The target is a carrier domain-containing protein from Saccharopolyspora: MTEDLESVLLALWRETLSHDDLDADSNFFVHGGHSLLGLVMLERVQELTGADLPLADLFECPTPARLGERVRAATADDPAPAPDSPC

The starting nanobody, numbered sequentially along its chain, was: QVQLQESGGGSVQAGGSLRLSCVASGSIFSINSMDWYRQAPGKQRELVAGIFSNGITRYGDFVKGRFTISRDNAKNTVYLQMDSLKPEDTAVYYCAAAVRLSRRLSALYWGHGTQVTVSS

The two are predicted to dock like this:
Amino acid sequence: MTEDLESVLLALWRETLSHDDLDADSNFFVHGGHSLLGLVMLERVQELTGADLPLADLFECPTPARLGERVRAATADDPAPAPDSPC
Amino acid sequence: QVQLQESGGGSVQAGGSLRLSCVASGSIFSINSMDWYRQAPGKQRELVAGIFSNGITRYGDFVKGRFTISRDNAKNTVYLQMDSLKPEDTAVYYCAAAVRLSRRLSALYWGHGTQVTVSS
């Protein structure tokens, strides 16, 4: 398995939620997340990936796979504009 | 900017009930969540309850069915019904809202807090 962005974010989900039984489609807010904890996790996302995502991105793309798409868009060599709709 | 105003705090005997309210006002594009947090002296701020735009509600483990969060979207108001109060529930209760201000700008806003005191 690759050491890709999705794996990094999944590890962060598990660490932040103190919950090991999660996968790349696990919704942060279904599995114990909330706004303050989301802010803390997004600080870690910025530290690990360089993407400075607003809190609303986590509400709109609440899984490792979906948030990973926003991280890739924000850190691409030719970044696209932020999308108008949720992931 | 966004302002949050709590009300309904006060003093009550153990076993009693209180109903907290919080209204959000200001320039708001959308609200992702409205939540209640609490902080007792010497402790970290902790989630009491949250209600999210996707319909999910979340409660802190200590709530154990005693509190109920609800929301009136037309009034941008969240409520916390607190029943079976214990002295351990004594804290300042803060309203919080995760708000989108524009496509790229969002923040978590906080109220000033309302004191809840439960005497034995």

All structures and changes in binding described here were predicted by computation, and none was measured.

The first mutant was S106Y, in the binder's CDR3, where serine hydrogen-bonded to the backbone of target L55 and A56. Predicted affinity was far lower, and no reliable pose emerged. A side chain so close to the target's backbone probably had no room to grow into a ring.

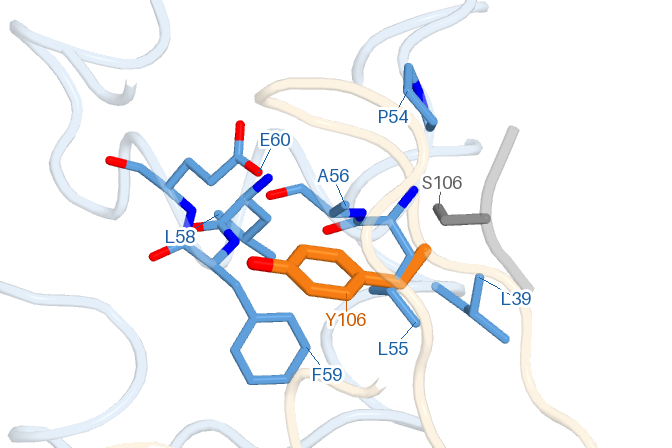
S106Y overlaid on the earlier pose near target L55 and A56, with the old side chain gray, the new one orange and target residues blue. The close-ups each come from a single predicted structure, whose polar contacts are dashed; the text goes by what most predictions agree on, which may be fewer bonds.

Next came R58N/A98F/S102P/R104G. Binder R58, in CDR2, hydrogen-bonded to the backbone of target F29 and V30. In CDR3, A98 touched target F59, R104 touched A82, and S102 had no lasting partner. The result was a large predicted loss, with no dependable pose to show which replacement was responsible.

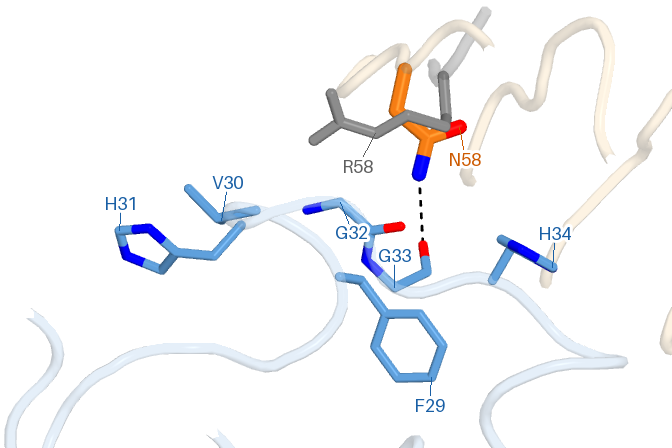
R58N beside target F29 through H34.

R58N was then tried alone, replacing the arginine that also lay against target G32. It was predicted to be advantageous and became the incumbent, the design on which further mutants were built. Asparagine hydrogen-bonded to the backbone of target F29 and G33 and still touched G32. A short amide may satisfy this loop with less flexibility to give up than arginine.

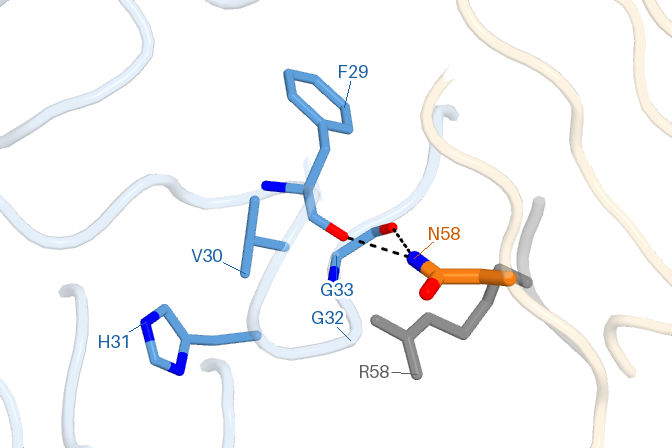
R58N with target F29, V30, G32 and G33.

In D35E/R104M/S106I/L108P, the binder's CDR1 residue D35 had hydrogen-bonded to target S35, R104 had grazed P81, S106 had held the backbone of L55 and A56, and L108 had rested on S35, L36 and L39. The modelled interaction got much weaker, and its placement was uncertain. Losing both the serine hydroxyl and the leucine's hydrophobic surface may have unseated CDR3.

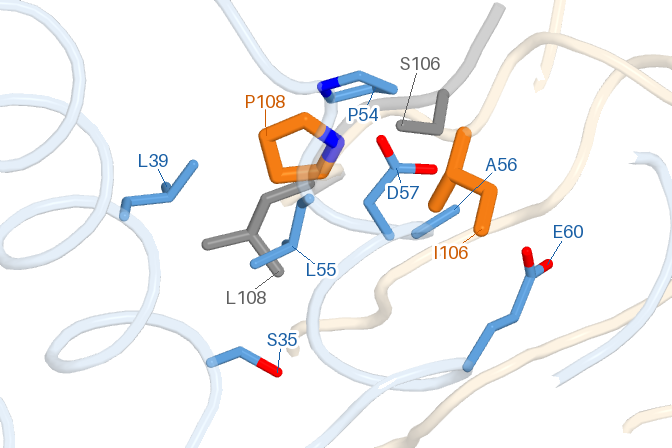
S106I and L108P on the earlier pose, near target S35, L39, L55 and A56.

I56P/N58K/S102G/R103S altered two binder loops. I56 lay against target F29 and V30, N58 bonded to the neighbouring backbone, S102 made no steady contact, and R103 formed a salt bridge with target D84. The set was predicted to be severely damaging and gave no trustworthy pose. Proline may have distorted CDR2, though no replacement could be singled out.

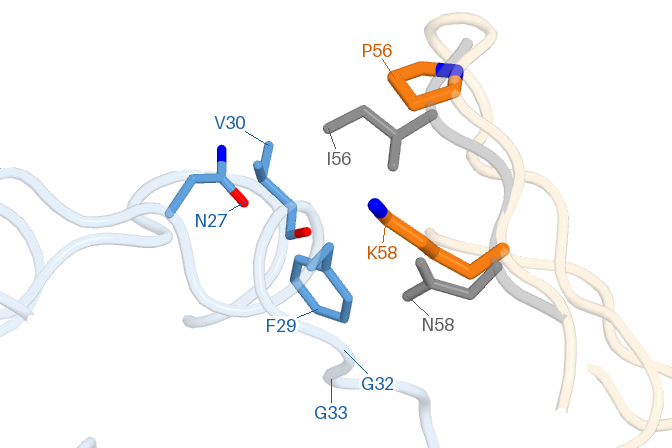
N58K and I56P on the earlier pose, beside target F29, V30 and G33.

N32Y replaced a CDR1 asparagine that touched target F59. Predicted affinity was much lower. Tyrosine reached target A56 as well as F59 and hydrogen-bonded to E60, while binder F52 lost target H34 and binder I56 lost F29 and V30. The ring may have fitted poorly among its existing neighbours, but the contacts did not settle the cause.

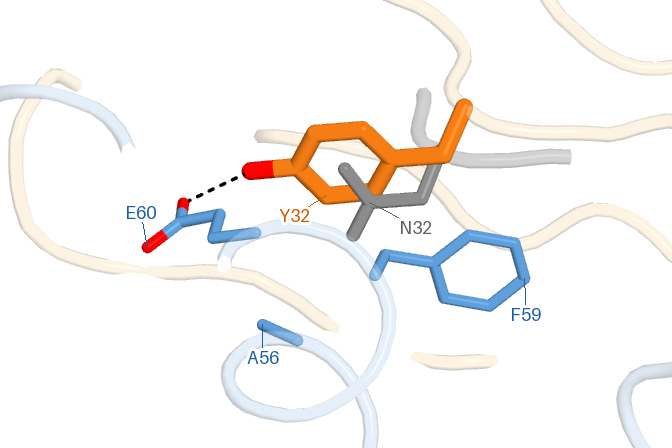
N32Y with target A56, F59 and E60.

D35Y/F52Y/R104H/S106K followed. Binder D35 bonded to target S35, F52 in CDR2 sat against F29, H34 and F59, R104 brushed P81, and S106 bonded to the backbone of L55 and A56. A steep predicted loss resulted, without a credible pose. Crowding was plausible, since two small polar residues had grown considerably.

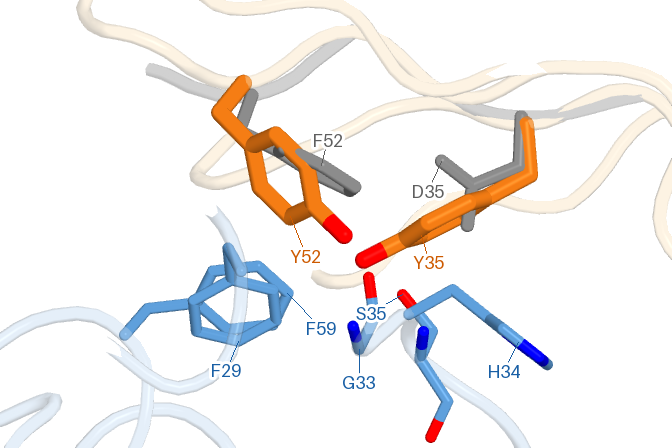
F52Y and D35Y on the earlier pose, near target F29, H34, S35 and F59.

N32L/D35L/I56L/A98W changed both N32 and A98, which touched target F59, along with D35, the partner of target S35, and I56, which met F29 and V30. The modelled interaction became far weaker, and no pose was convincing. The added hydrophobic surface perhaps could not repay a lost hydrogen bond and the bulk of tryptophan.

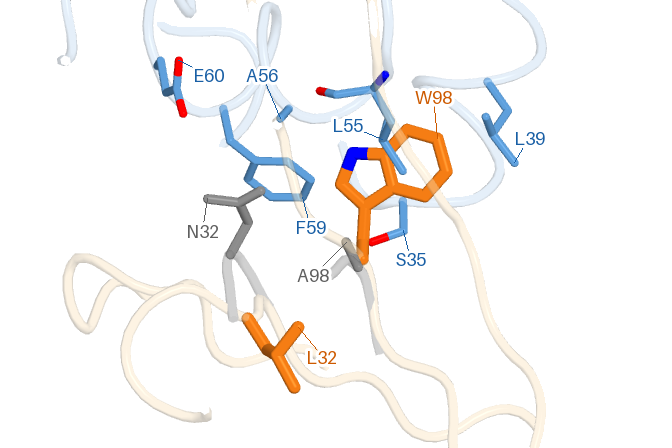
A98W and N32L on the earlier pose, near target L55, A56 and F59.

S106R returned to the binder serine that bonded to target L55 and A56. Predicted affinity was again far lower, with no reliable pose. Arginine can also donate hydrogen bonds, so this result, together with S106Y, suggested that size mattered here.

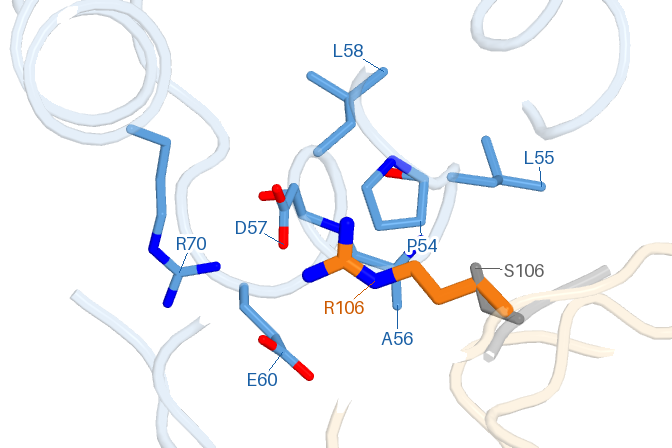
S106R on the earlier pose, near target L55, A56, D57 and E60.

In S33P/F52L/R100M/R104W, binder S33 had bonded to target S35 and touched F59, F52 had met F29, H34 and F59, R100 had formed a salt bridge with E60, and R104 had skimmed P81. The combination was predicted to be highly damaging and could not be placed with confidence. It removed an aromatic ring and a charge pair, either of which might have mattered.

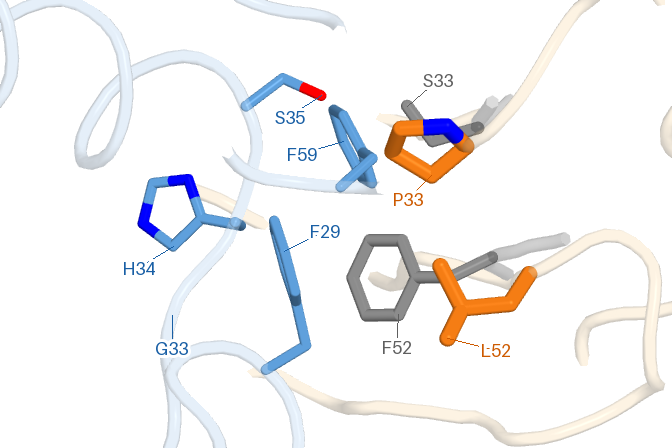
F52L and S33P on the earlier pose, near target F29, H34, S35 and F59.

F52L alone exchanged the binder ring lying against target F29, H34 and F59 for a smaller, branched side chain. It brought a large predicted loss. The nanobody took a different pose, with leucine against target L55, A56 and F59. The flat ring probably helped fix its orientation on this aromatic patch.

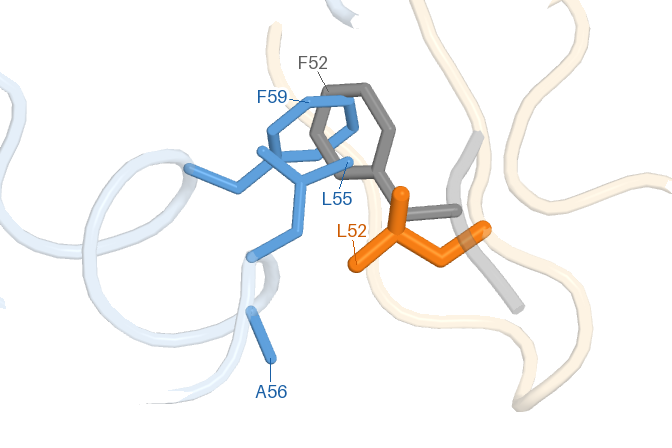
F52L near target L55, A56 and F59, with the old binder overlaid on the new pose.

N32T/S33N/D35L/R100V replaced binder residues that touched target F59 (N32 and S33), bonded to S35 (S33 and D35) and paired with E60 (R100). The modelled interaction got much weaker, leaving no dependable pose. Leucine and valine could not reproduce the polar bonds they displaced, which may have contributed.

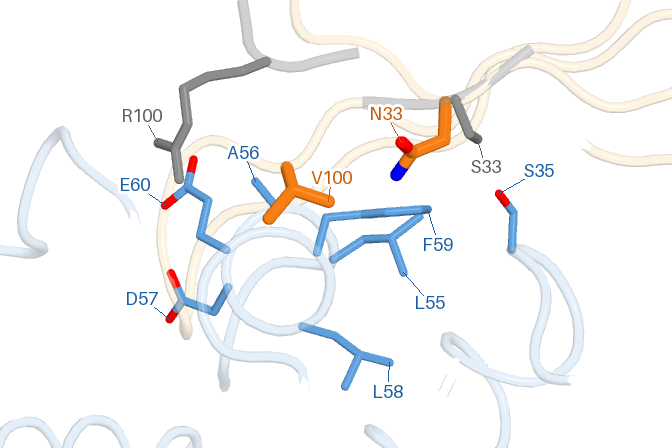
R100V and S33N on the earlier pose, near target S35, F59 and E60.

N32Y/R100I/R103M/R104Q combined a change beside target F59 with the removal of three CDR3 arginines, which respectively paired with target E60, paired with D84 and grazed P81. Predicted affinity was far lower. The pose shifted, and binder Y32 met target A56, F59 and E60, but none of the new CDR3 residues held a contact. Binder F52 and I56 lost the same partners as with N32Y alone. That replacement had already fared badly, so the arginines' share was unclear.

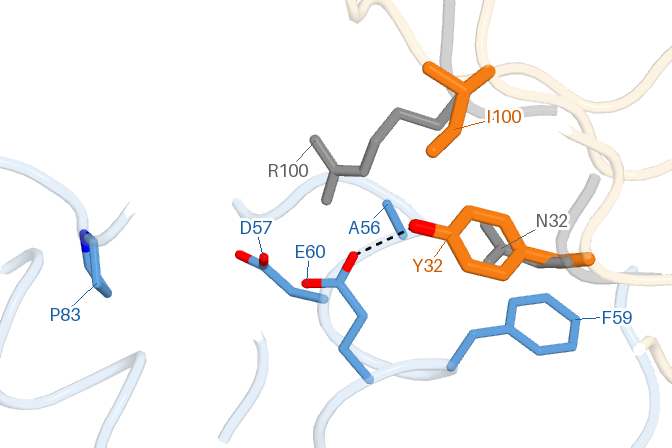
N32Y and R100I with target A56, D57, F59 and E60.

In N32Y/S33A/L105S/A107G, binder N32 and S33 had touched target F59, S33 had also bonded to S35, and L105 and A107 in CDR3 had no steady partners. This was a predicted gain, and the mutant became the incumbent. Y32 lay against target A56, F59 and E60 and hydrogen-bonded to E60. A33 kept F59 but gave up the bond to S35, G107 brushed L55, and S105 stayed free.

Binder F52 again lost target H34, and I56 lost F29 and V30, so those losses alone could not explain the earlier tyrosine results. The three smaller side chains may have let the loops settle around the ring, though none was tested separately.

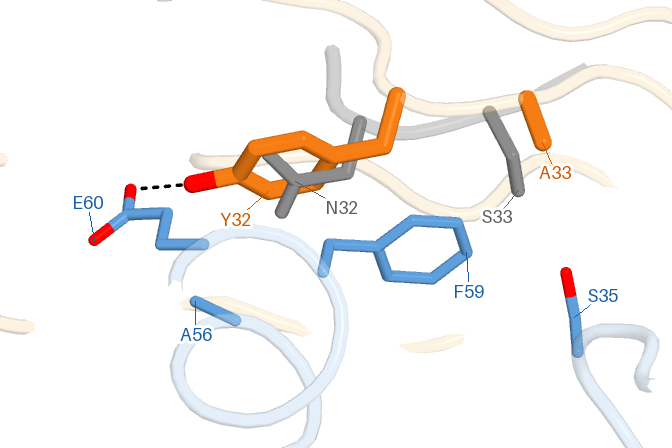
N32Y and S33A with target S35, A56, F59 and E60.

F52L was tried in this new background, where the phenylalanine touched target F29 and F59. Once more the modelled interaction became far weaker. The pose changed and leucine ended up against target L55, A56 and F59, supporting the idea that the ring oriented the binder.

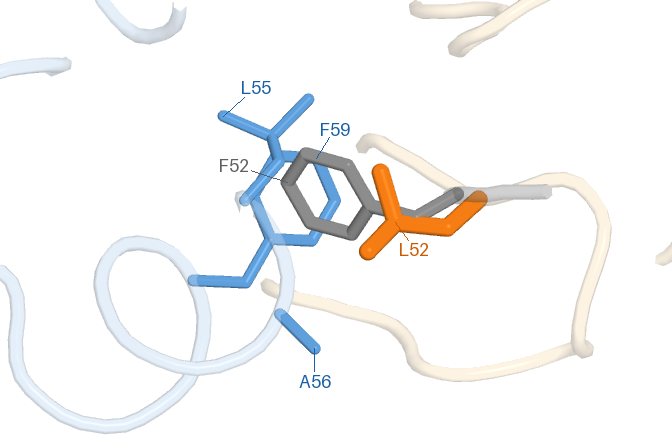
F52L beside target L55, A56 and F59, with the previous binder laid onto the new pose.

A33W/A98V/R103Y/R104W enlarged two binder alanines that touched target F59. It also replaced R103, now without a steady partner, and R104, which skimmed target P81 and A82. The mutant was predicted to be very damaging. W33 reached target F29, S35, L55 and F59, V98 met L55, and both CDR3 rings touched A82 and P83. However, binder Y32 and R100 both lost target E60. The added bulk probably displaced interactions worth more than those it made.

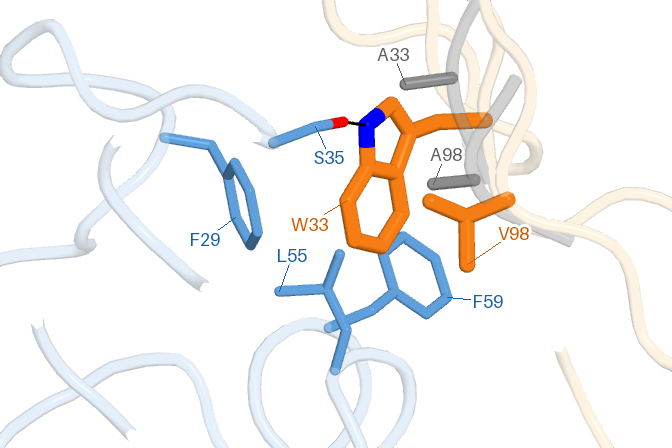
A33W and A98V with target F29, S35, L55 and F59.

L108I changed the branching of the CDR3 leucine resting on target S35, L36 and L39. Predicted affinity was lower. Isoleucine kept S35 and L39 but traded L36 for L55, suggesting that leucine's shape suited this hydrophobic surface better.

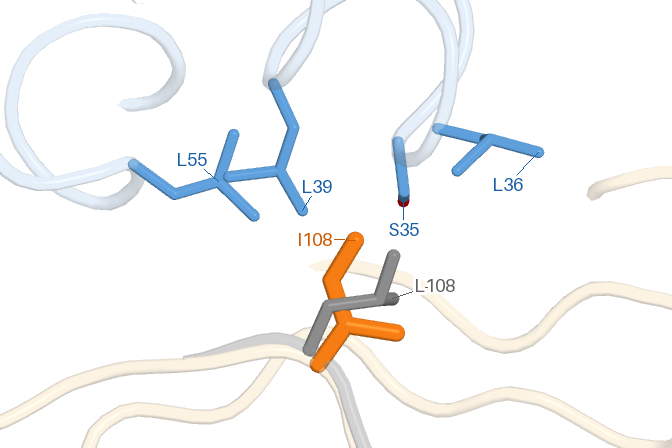
L108I with target S35, L36, L39 and L55.

The best design carried N32Y/S33A/R58N/L105S/A107G. Its predicted affinity was far higher than that of the start, with moderate confidence in the modelled interface. Its sequence was: QVQLQESGGGSVQAGGSLRLSCVASGSIFSIYAMDWYRQAPGKQRELVAGIFSNGITNYGDFVKGRFTISRDNAKNTVYLQMDSLKPEDTAVYYCAAAVRLSRRSSGLYWGHGTQVTVSS

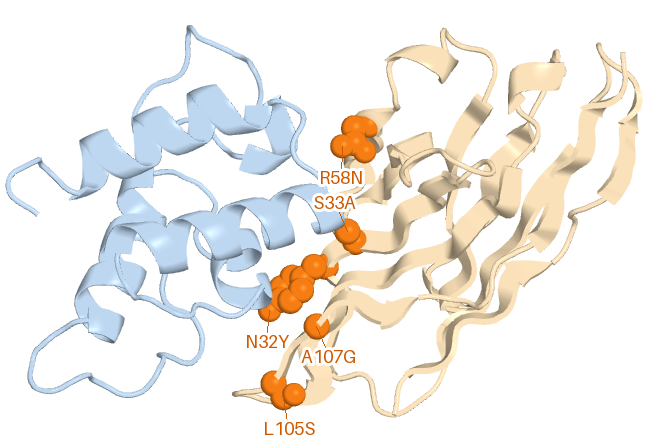
The final complex, with the target pale blue, the binder pale orange and side chains that differ from the start as orange spheres.

For this target, the predictions favored covering F29 and F59 with phenylalanine at binder position 52, with small alanines at 33 and 98 also against F59. Target E60 was met by binder R100 and Y32, although the tyrosine was favored only alongside S33A/L105S/A107G. Short polar side chains suited the target's exposed backbone, with binder N58 at G33 and S106 at A56, while binder D35 bonded to target S35. Leucine was preferred to isoleucine at binder position 108, against target L36 and L39. The framework residues Y37, L47 and W110 covered target H34 and L36 but were never varied.

The predictions argued against large side chains at binder position 106, leucine at 52, and combinations that added bulky contacts at the expense of the polar bonds to target E60.